The binder, a nanobody, covers a largely helical surface of guanine nucleotide-binding protein-like 3 homolog, where hydrophobic side chains lie beside a positively charged arginine.

Target sequence: MILASGPMSDASVALKNAVRVESLDDPITPVEAILSRCDKRQIMLKYNIPDFDDTMEFLSLVSKNQGKVKKGGVPDREASARIVLQDWNGGKIKYFTHPPEL

Starting nanobody: QVQLQESGGGSVQAGGSLTLSCAASGYDFVLGNFGWFRQAPGKENEGVAAIVWIGSETTYADSVKGRFTISRDNAKDTVYLRMNSLKPEDTAIYYCASLGQNKYEGLEPLYWGQGTQVTVSS

Numbering is sequential along each chain, without an antibody scheme. At the start, binder W53 and I54 in CDR2 cover target L24, P30, A33, I34, L85 and W88. Binder F37, A50, V52 and T59 gather around target L15, A18 and V19, while D28 and L31 in CDR1 meet target R37.

All structures and binding effects here are computed, not measured, and may be mistaken. Each mutant carries one substitution in the binder and is compared with the baseline, the best design so far.

## Mutant 1: position 102

N to A at position 102 is predicted to impair binding and is dropped. The CDR3 asparagine only grazes target G91, yet with alanine the binder cannot be placed reliably. So faint a contact does not explain the loss.

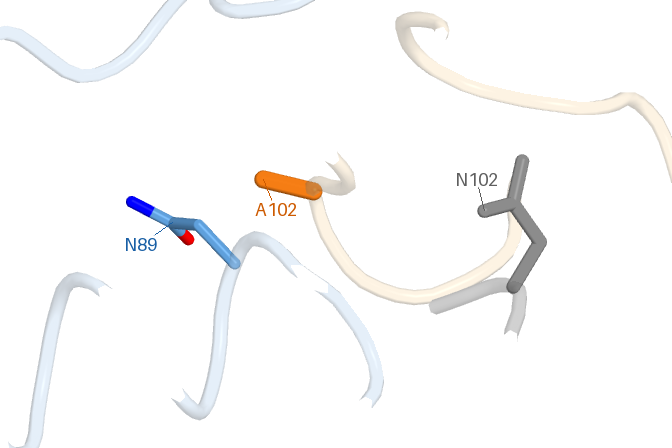
N to A at position 102, overlaid on the baseline pose near target N89, with the old side chain gray, the new one orange and target residues blue. Throughout, dashed lines are the polar contacts of just the one model drawn; the discussion ignores those that don't recur across predictions.

## Mutant 2: position 101

Q to T at position 101 comes out ahead in the prediction and becomes the baseline. The CDR3 glutamine merely brushes target W88, N89 and Y95. Threonine hydrogen-bonds to W88 through its backbone, and both packs against and hydrogen-bonds to Y95. Binder L31 also gains contact with target Y95, suggesting that the substitution helps both loops settle against this patch.

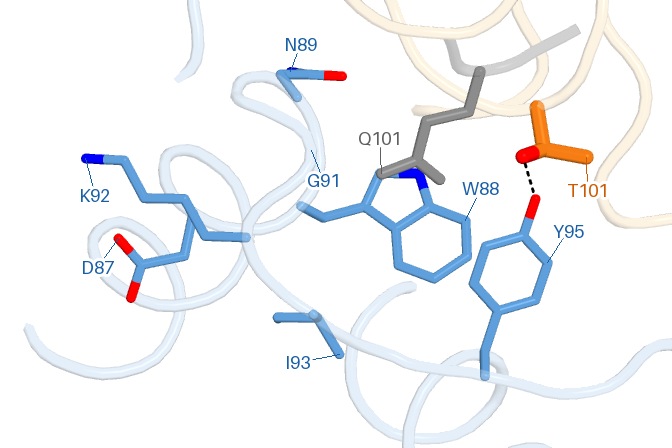
Q to T at position 101, with target W88, N89 and Y95.

## Mutant 3: position 31

L to I at position 31 is favored by the calculation and joins T101 in the baseline. Both isomers rest against target R37, W88 and Y95. Since this CDR1 residue keeps its partners, the gain may come from a closer fit of isoleucine, which branches nearer the backbone.

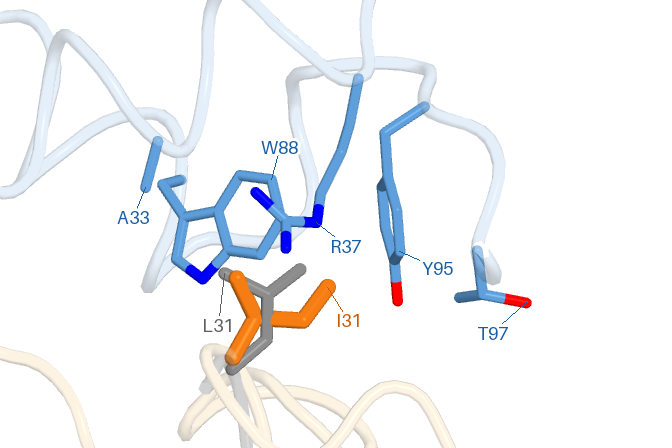
L to I at position 31, with target R37, W88 and Y95.

## Mutant 4: position 103

With K to I at position 103, predicted binding is essentially unchanged, and the baseline stays. The CDR3 lysine touches target V19 and N89 and hydrogen-bonds to the V19 backbone. Isoleucine keeps N89 but trades V19 for target K16, which binder L107 no longer touches. The new packing may offset the losses.

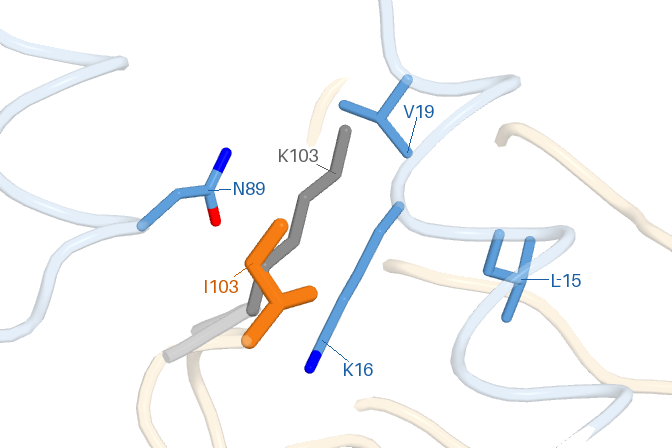
K to I at position 103, with target K16, V19 and N89.

## Mutant 5: position 54

I to N at position 54 comes out far behind in the prediction and is discarded. Isoleucine sits against target P30, L85 and W88, whereas the mutant has no dependable pose. A polar amide is probably costly to bury on this hydrophobic patch.

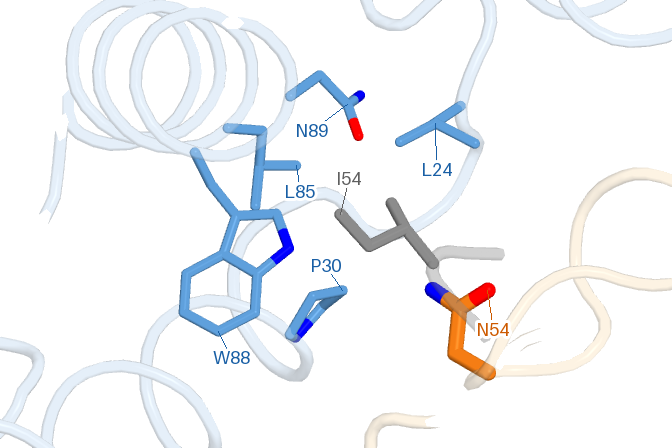
I to N at position 54, overlaid on the baseline pose near target P30, L85 and W88.

## Mutant 6: position 52

V to S at position 52 is predicted to impair binding severely, so valine stays. In the baseline it lies against target L15; with serine, the placement of the binder becomes uncertain. A small hydroxyl side chain likely cannot replace that nonpolar contact from CDR2.

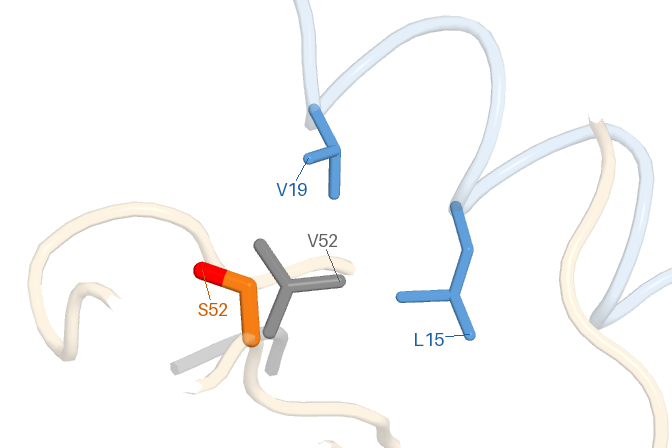
V to S at position 52, with target L15 and V19.

## Mutant 7: position 54

I to Y at position 54 is disfavored by the calculation and is not kept. Tyrosine retains target P30 and L85, reaches V19 and L24, and hydrogen-bonds to N89. However, it loses target W88, and binder T101 stops packing against target Y95. The larger ring seems to buy extra reach at the cost of fit around W88.

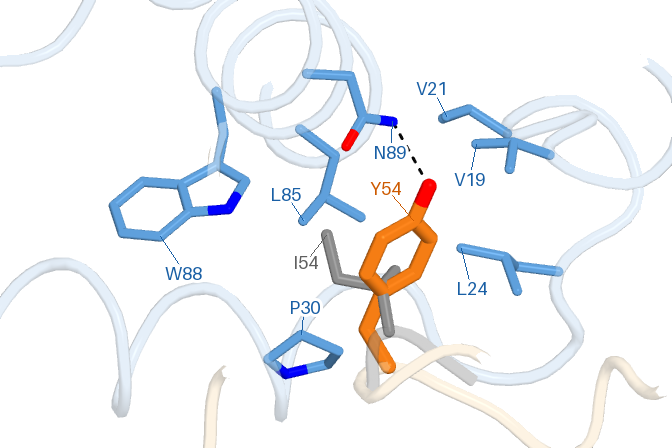
I to Y at position 54, with target V19, L24, P30, L85, W88 and N89.

## Mutant 8: position 101

T to H at position 101 is predicted to improve binding, and the baseline now carries I31 and H101. Histidine preserves the backbone hydrogen bond to target W88 and the packing against Y95, but hydrogen-bonds to target E101 in place of Y95. Binder V2 and Y27 also meet E101, while binder K103 loses its bond to the target V19 backbone. The longer, polar side chain plausibly helps engage the target's C-terminal loop.

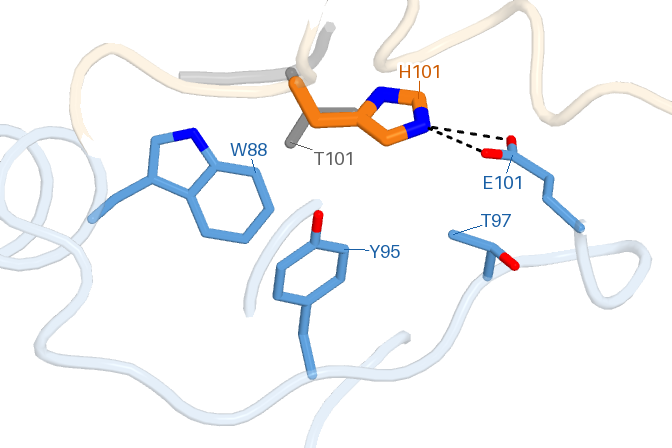
T to H at position 101, with target W88, Y95, T97 and E101.

## Mutant 9: position 28

After D to V at position 28, predicted binding is sharply reduced, and aspartate stays. This CDR1 residue forms a salt bridge with target R37, lies against T97 and H98, and hydrogen-bonds to the H98 backbone; its own backbone bonds to target E101. Valine yields no trustworthy pose, probably because it cannot supply the carboxylate's charge or hydrogen bonding.

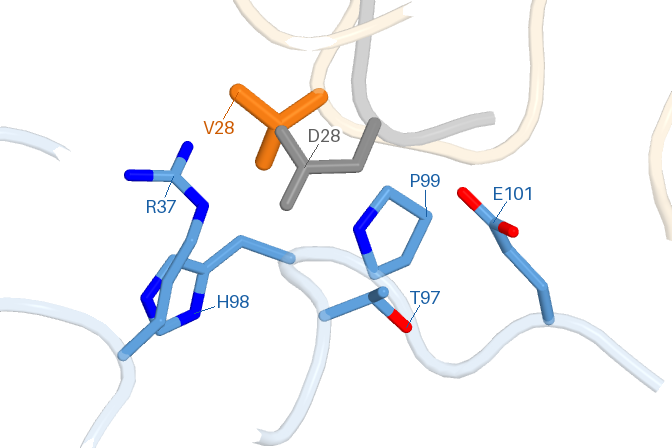
D to V at position 28, overlaid on the baseline pose near target R37, T97, H98 and E101.

## Mutant 10: position 58

T to A at position 58 comes out about level in the prediction and is not adopted. Neither residue makes a lasting target contact from this CDR2 position, consistent with a side chain that contributes little to the interface.

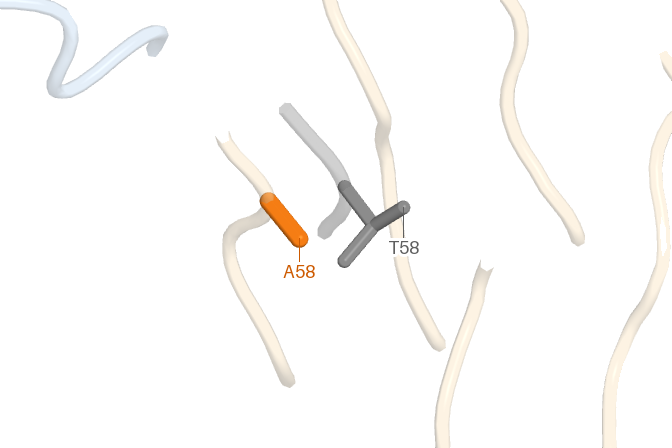
T to A at position 58, with no target residue close enough to draw.

## Mutant 11: position 55

G to T at position 55 is strongly disfavored by the calculation, so glycine remains. Threonine turns a glancing contact with target L24 into packing, but the binder shifts, and its V2, Y27 and H101 lose their interactions with target E101. CDR2 may need glycine's small size or backbone freedom here.

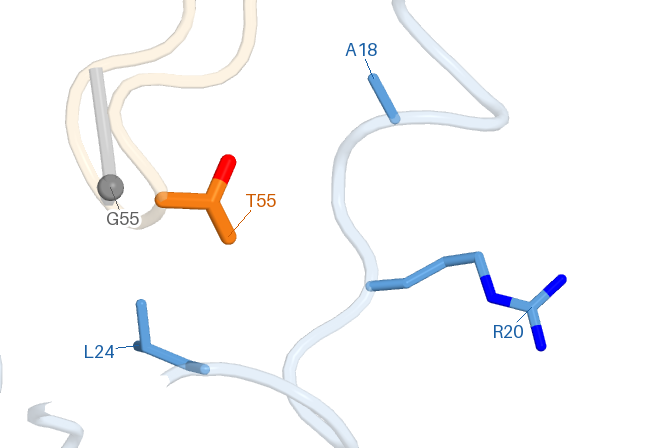
G to T at position 55, with target A18, R20 and L24.

## Mutant 12: position 104

Y to F at position 104 leaves predicted binding about the same, and the baseline holds. Either ring lies over target G90 and G91, with a backbone-to-backbone hydrogen bond to N89. The hydroxyl appears dispensable, although neighboring binder E105 loses its hydrogen bond to target Y95.

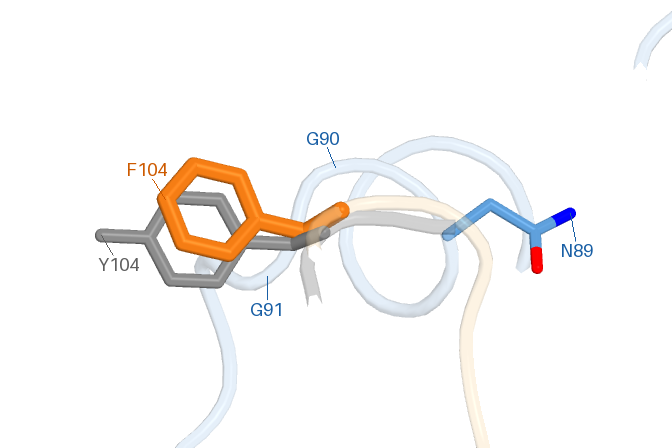
Y to F at position 104, with target N89, G90 and G91.

## Mutant 13: position 28

D to R at position 28 falls far behind in the prediction and is dropped. The binder can no longer be positioned with confidence. Reversing the charge removes the salt-bridge partner of target R37 and probably adds repulsion.

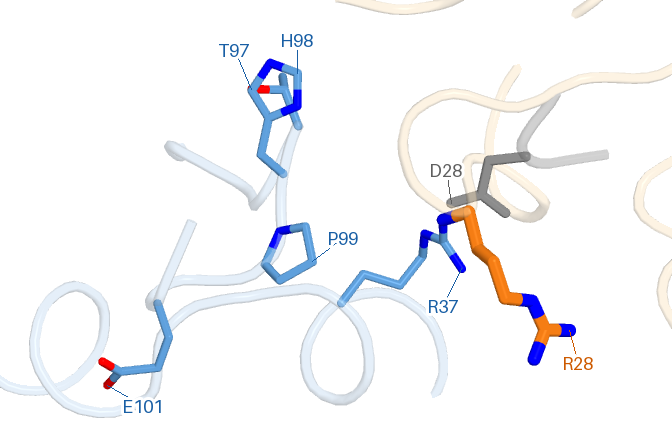
D to R at position 28, with target R37, T97, H98 and E101.

## Mutant 14: position 28

D to G at position 28 is predicted to impair binding greatly and is discarded. No reliable pose emerges, and glycine has no side chain to engage target R37 or H98. Together with valine and arginine, this points to loss of the carboxylate as the shared problem.

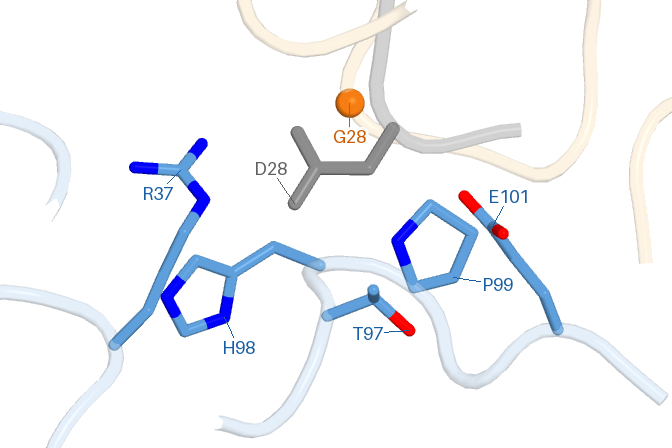
D to G at position 28, overlaid on the baseline pose near target R37 and H98.

## Mutant 15: position 109

With P to W at position 109, predicted binding is much reduced, so proline stays. This CDR3 proline has no persistent target contact, and tryptophan only skims target M1 and A11. The binder moves: its H101 gains a backbone hydrogen bond to target Y95, but V2 and Y27 leave target E101, and T59 leaves target A14. Proline may help indirectly by shaping the loop.

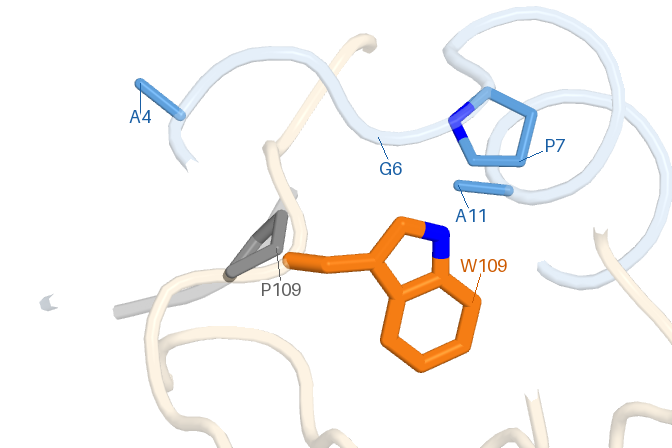
P to W at position 109, with target A4, G6, P7 and A11.

## Mutant 16: position 102

N to F at position 102 comes out behind in the prediction and is not kept. In this baseline, asparagine rests against target W88 and N89. Phenylalanine adds target G91, but binder Y104 loses that contact, and binder E105 loses its bond to target Y95. With alanine also disfavored, a modest polar side chain may best organize this part of CDR3.

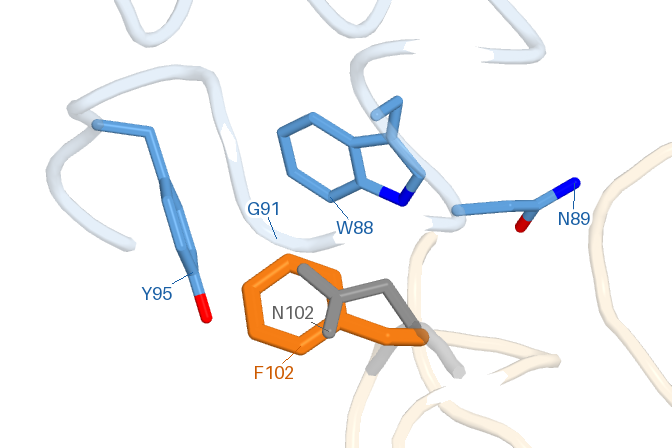
N to F at position 102, with target W88, N89, G91 and Y95.

## Mutant 17: position 31

I to M at position 31 is heavily disfavored by the calculation, and isoleucine remains. Methionine keeps target R37 and W88 but loses Y95. Binder H101 loses its backbone bond to W88, and binder V2 and Y27 leave target E101. New contacts from binder T59 to target A11 and binder K103 to the target V19 backbone do not compensate. A compact, branched side chain seems to support this region better than a flexible one.

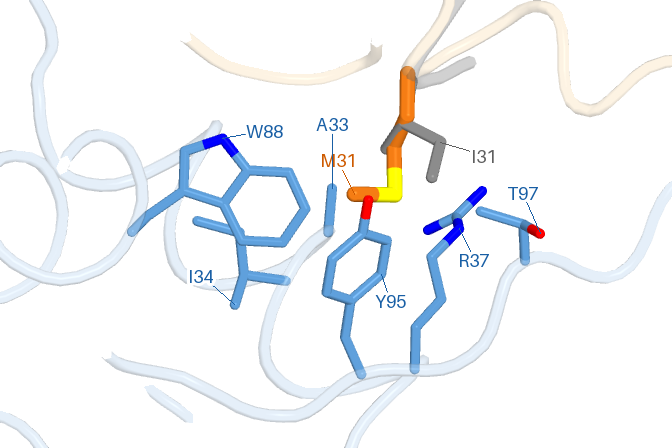
I to M at position 31, with target R37, W88 and Y95.

## Mutant 18: position 53

W to L at position 53 is predicted to impair binding markedly and is dropped. Tryptophan spans target P30, A33, I34 and W88, while leucine leaves the pose unresolved. Though hydrophobic, leucine is probably too small to cover the same surface.

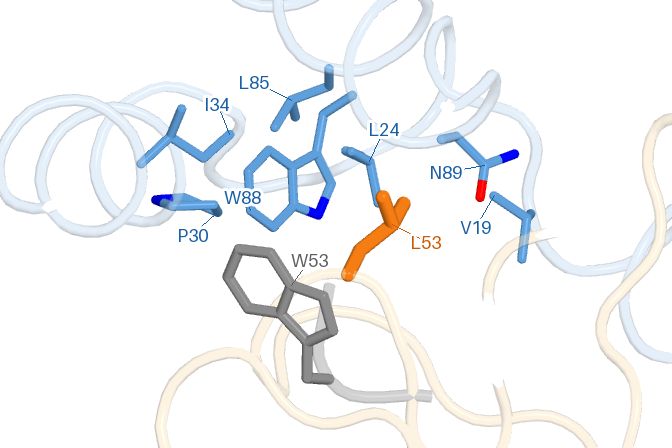
W to L at position 53, with target P30, I34, L85 and W88.

## Mutant 19: position 27

For Y to F at position 27, predicted binding is effectively unchanged, and tyrosine is retained. The CDR1 tyrosine leans against target E101; phenylalanine has no sustained contact, and the pose shifts. This contact alone therefore seems unlikely to explain the large setbacks in other mutants that lose it.

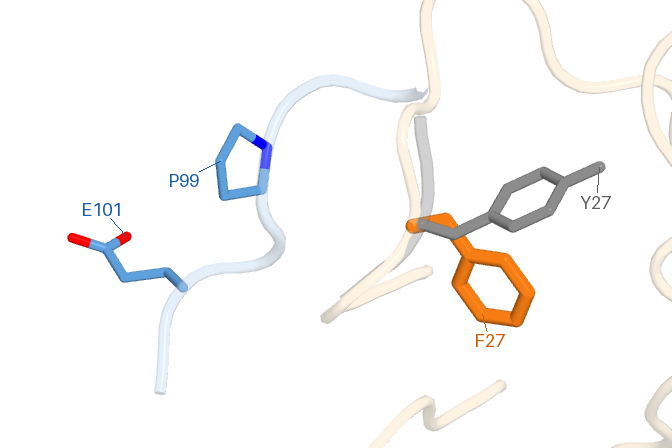
Y to F at position 27, with target P99 and E101.

## The resulting design

The best design combines L to I at position 31 with Q to H at position 101, reached through threonine. It comes out far ahead of the start in the prediction, with a confidently modelled interface.

Final sequence: QVQLQESGGGSVQAGGSLTLSCAASGYDFVIGNFGWFRQAPGKENEGVAAIVWIGSETTYADSVKGRFTISRDNAKDTVYLRMNSLKPEDTAIYYCASLGHNKYEGLEPLYWGQGTQVTVSS

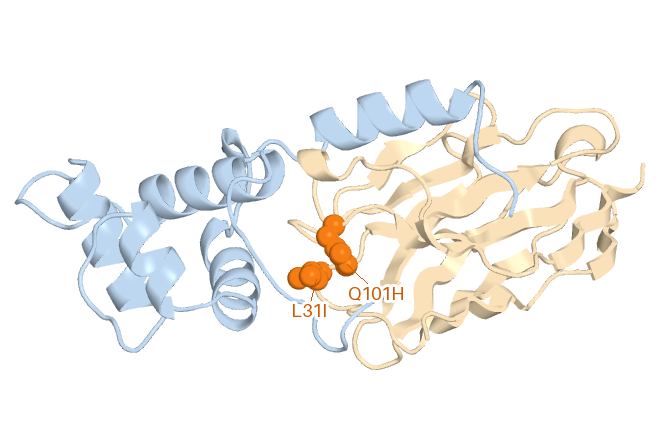
The whole final complex, with the target pale blue, the binder pale orange and the substituted side chains I31 and H101 as orange spheres.

## What this target wants

The predictions favor close hydrophobic packing around target W88, supplied by a broad aromatic at binder position 53 and isoleucines at 31 and 54. A nonpolar valine at 52 suits target L15 and V19. Polar anchors complete the interface: aspartate at 28 pairs with target R37, histidine at 101 links target W88, Y95 and E101, and asparagine at 102 sits against target W88 and N89.

The substitutions tried at binder positions 27, 58, 103 and 104 are tolerated without predicted gain. The calculation argues against removing the negative charge at 28, placing small polar residues at 52 or 54, shrinking 53 or 102, using methionine at 31, or adding rings at 54 or 102. It also favors keeping G55 and P109, whose bulkier replacements touch the target but shift the whole binder.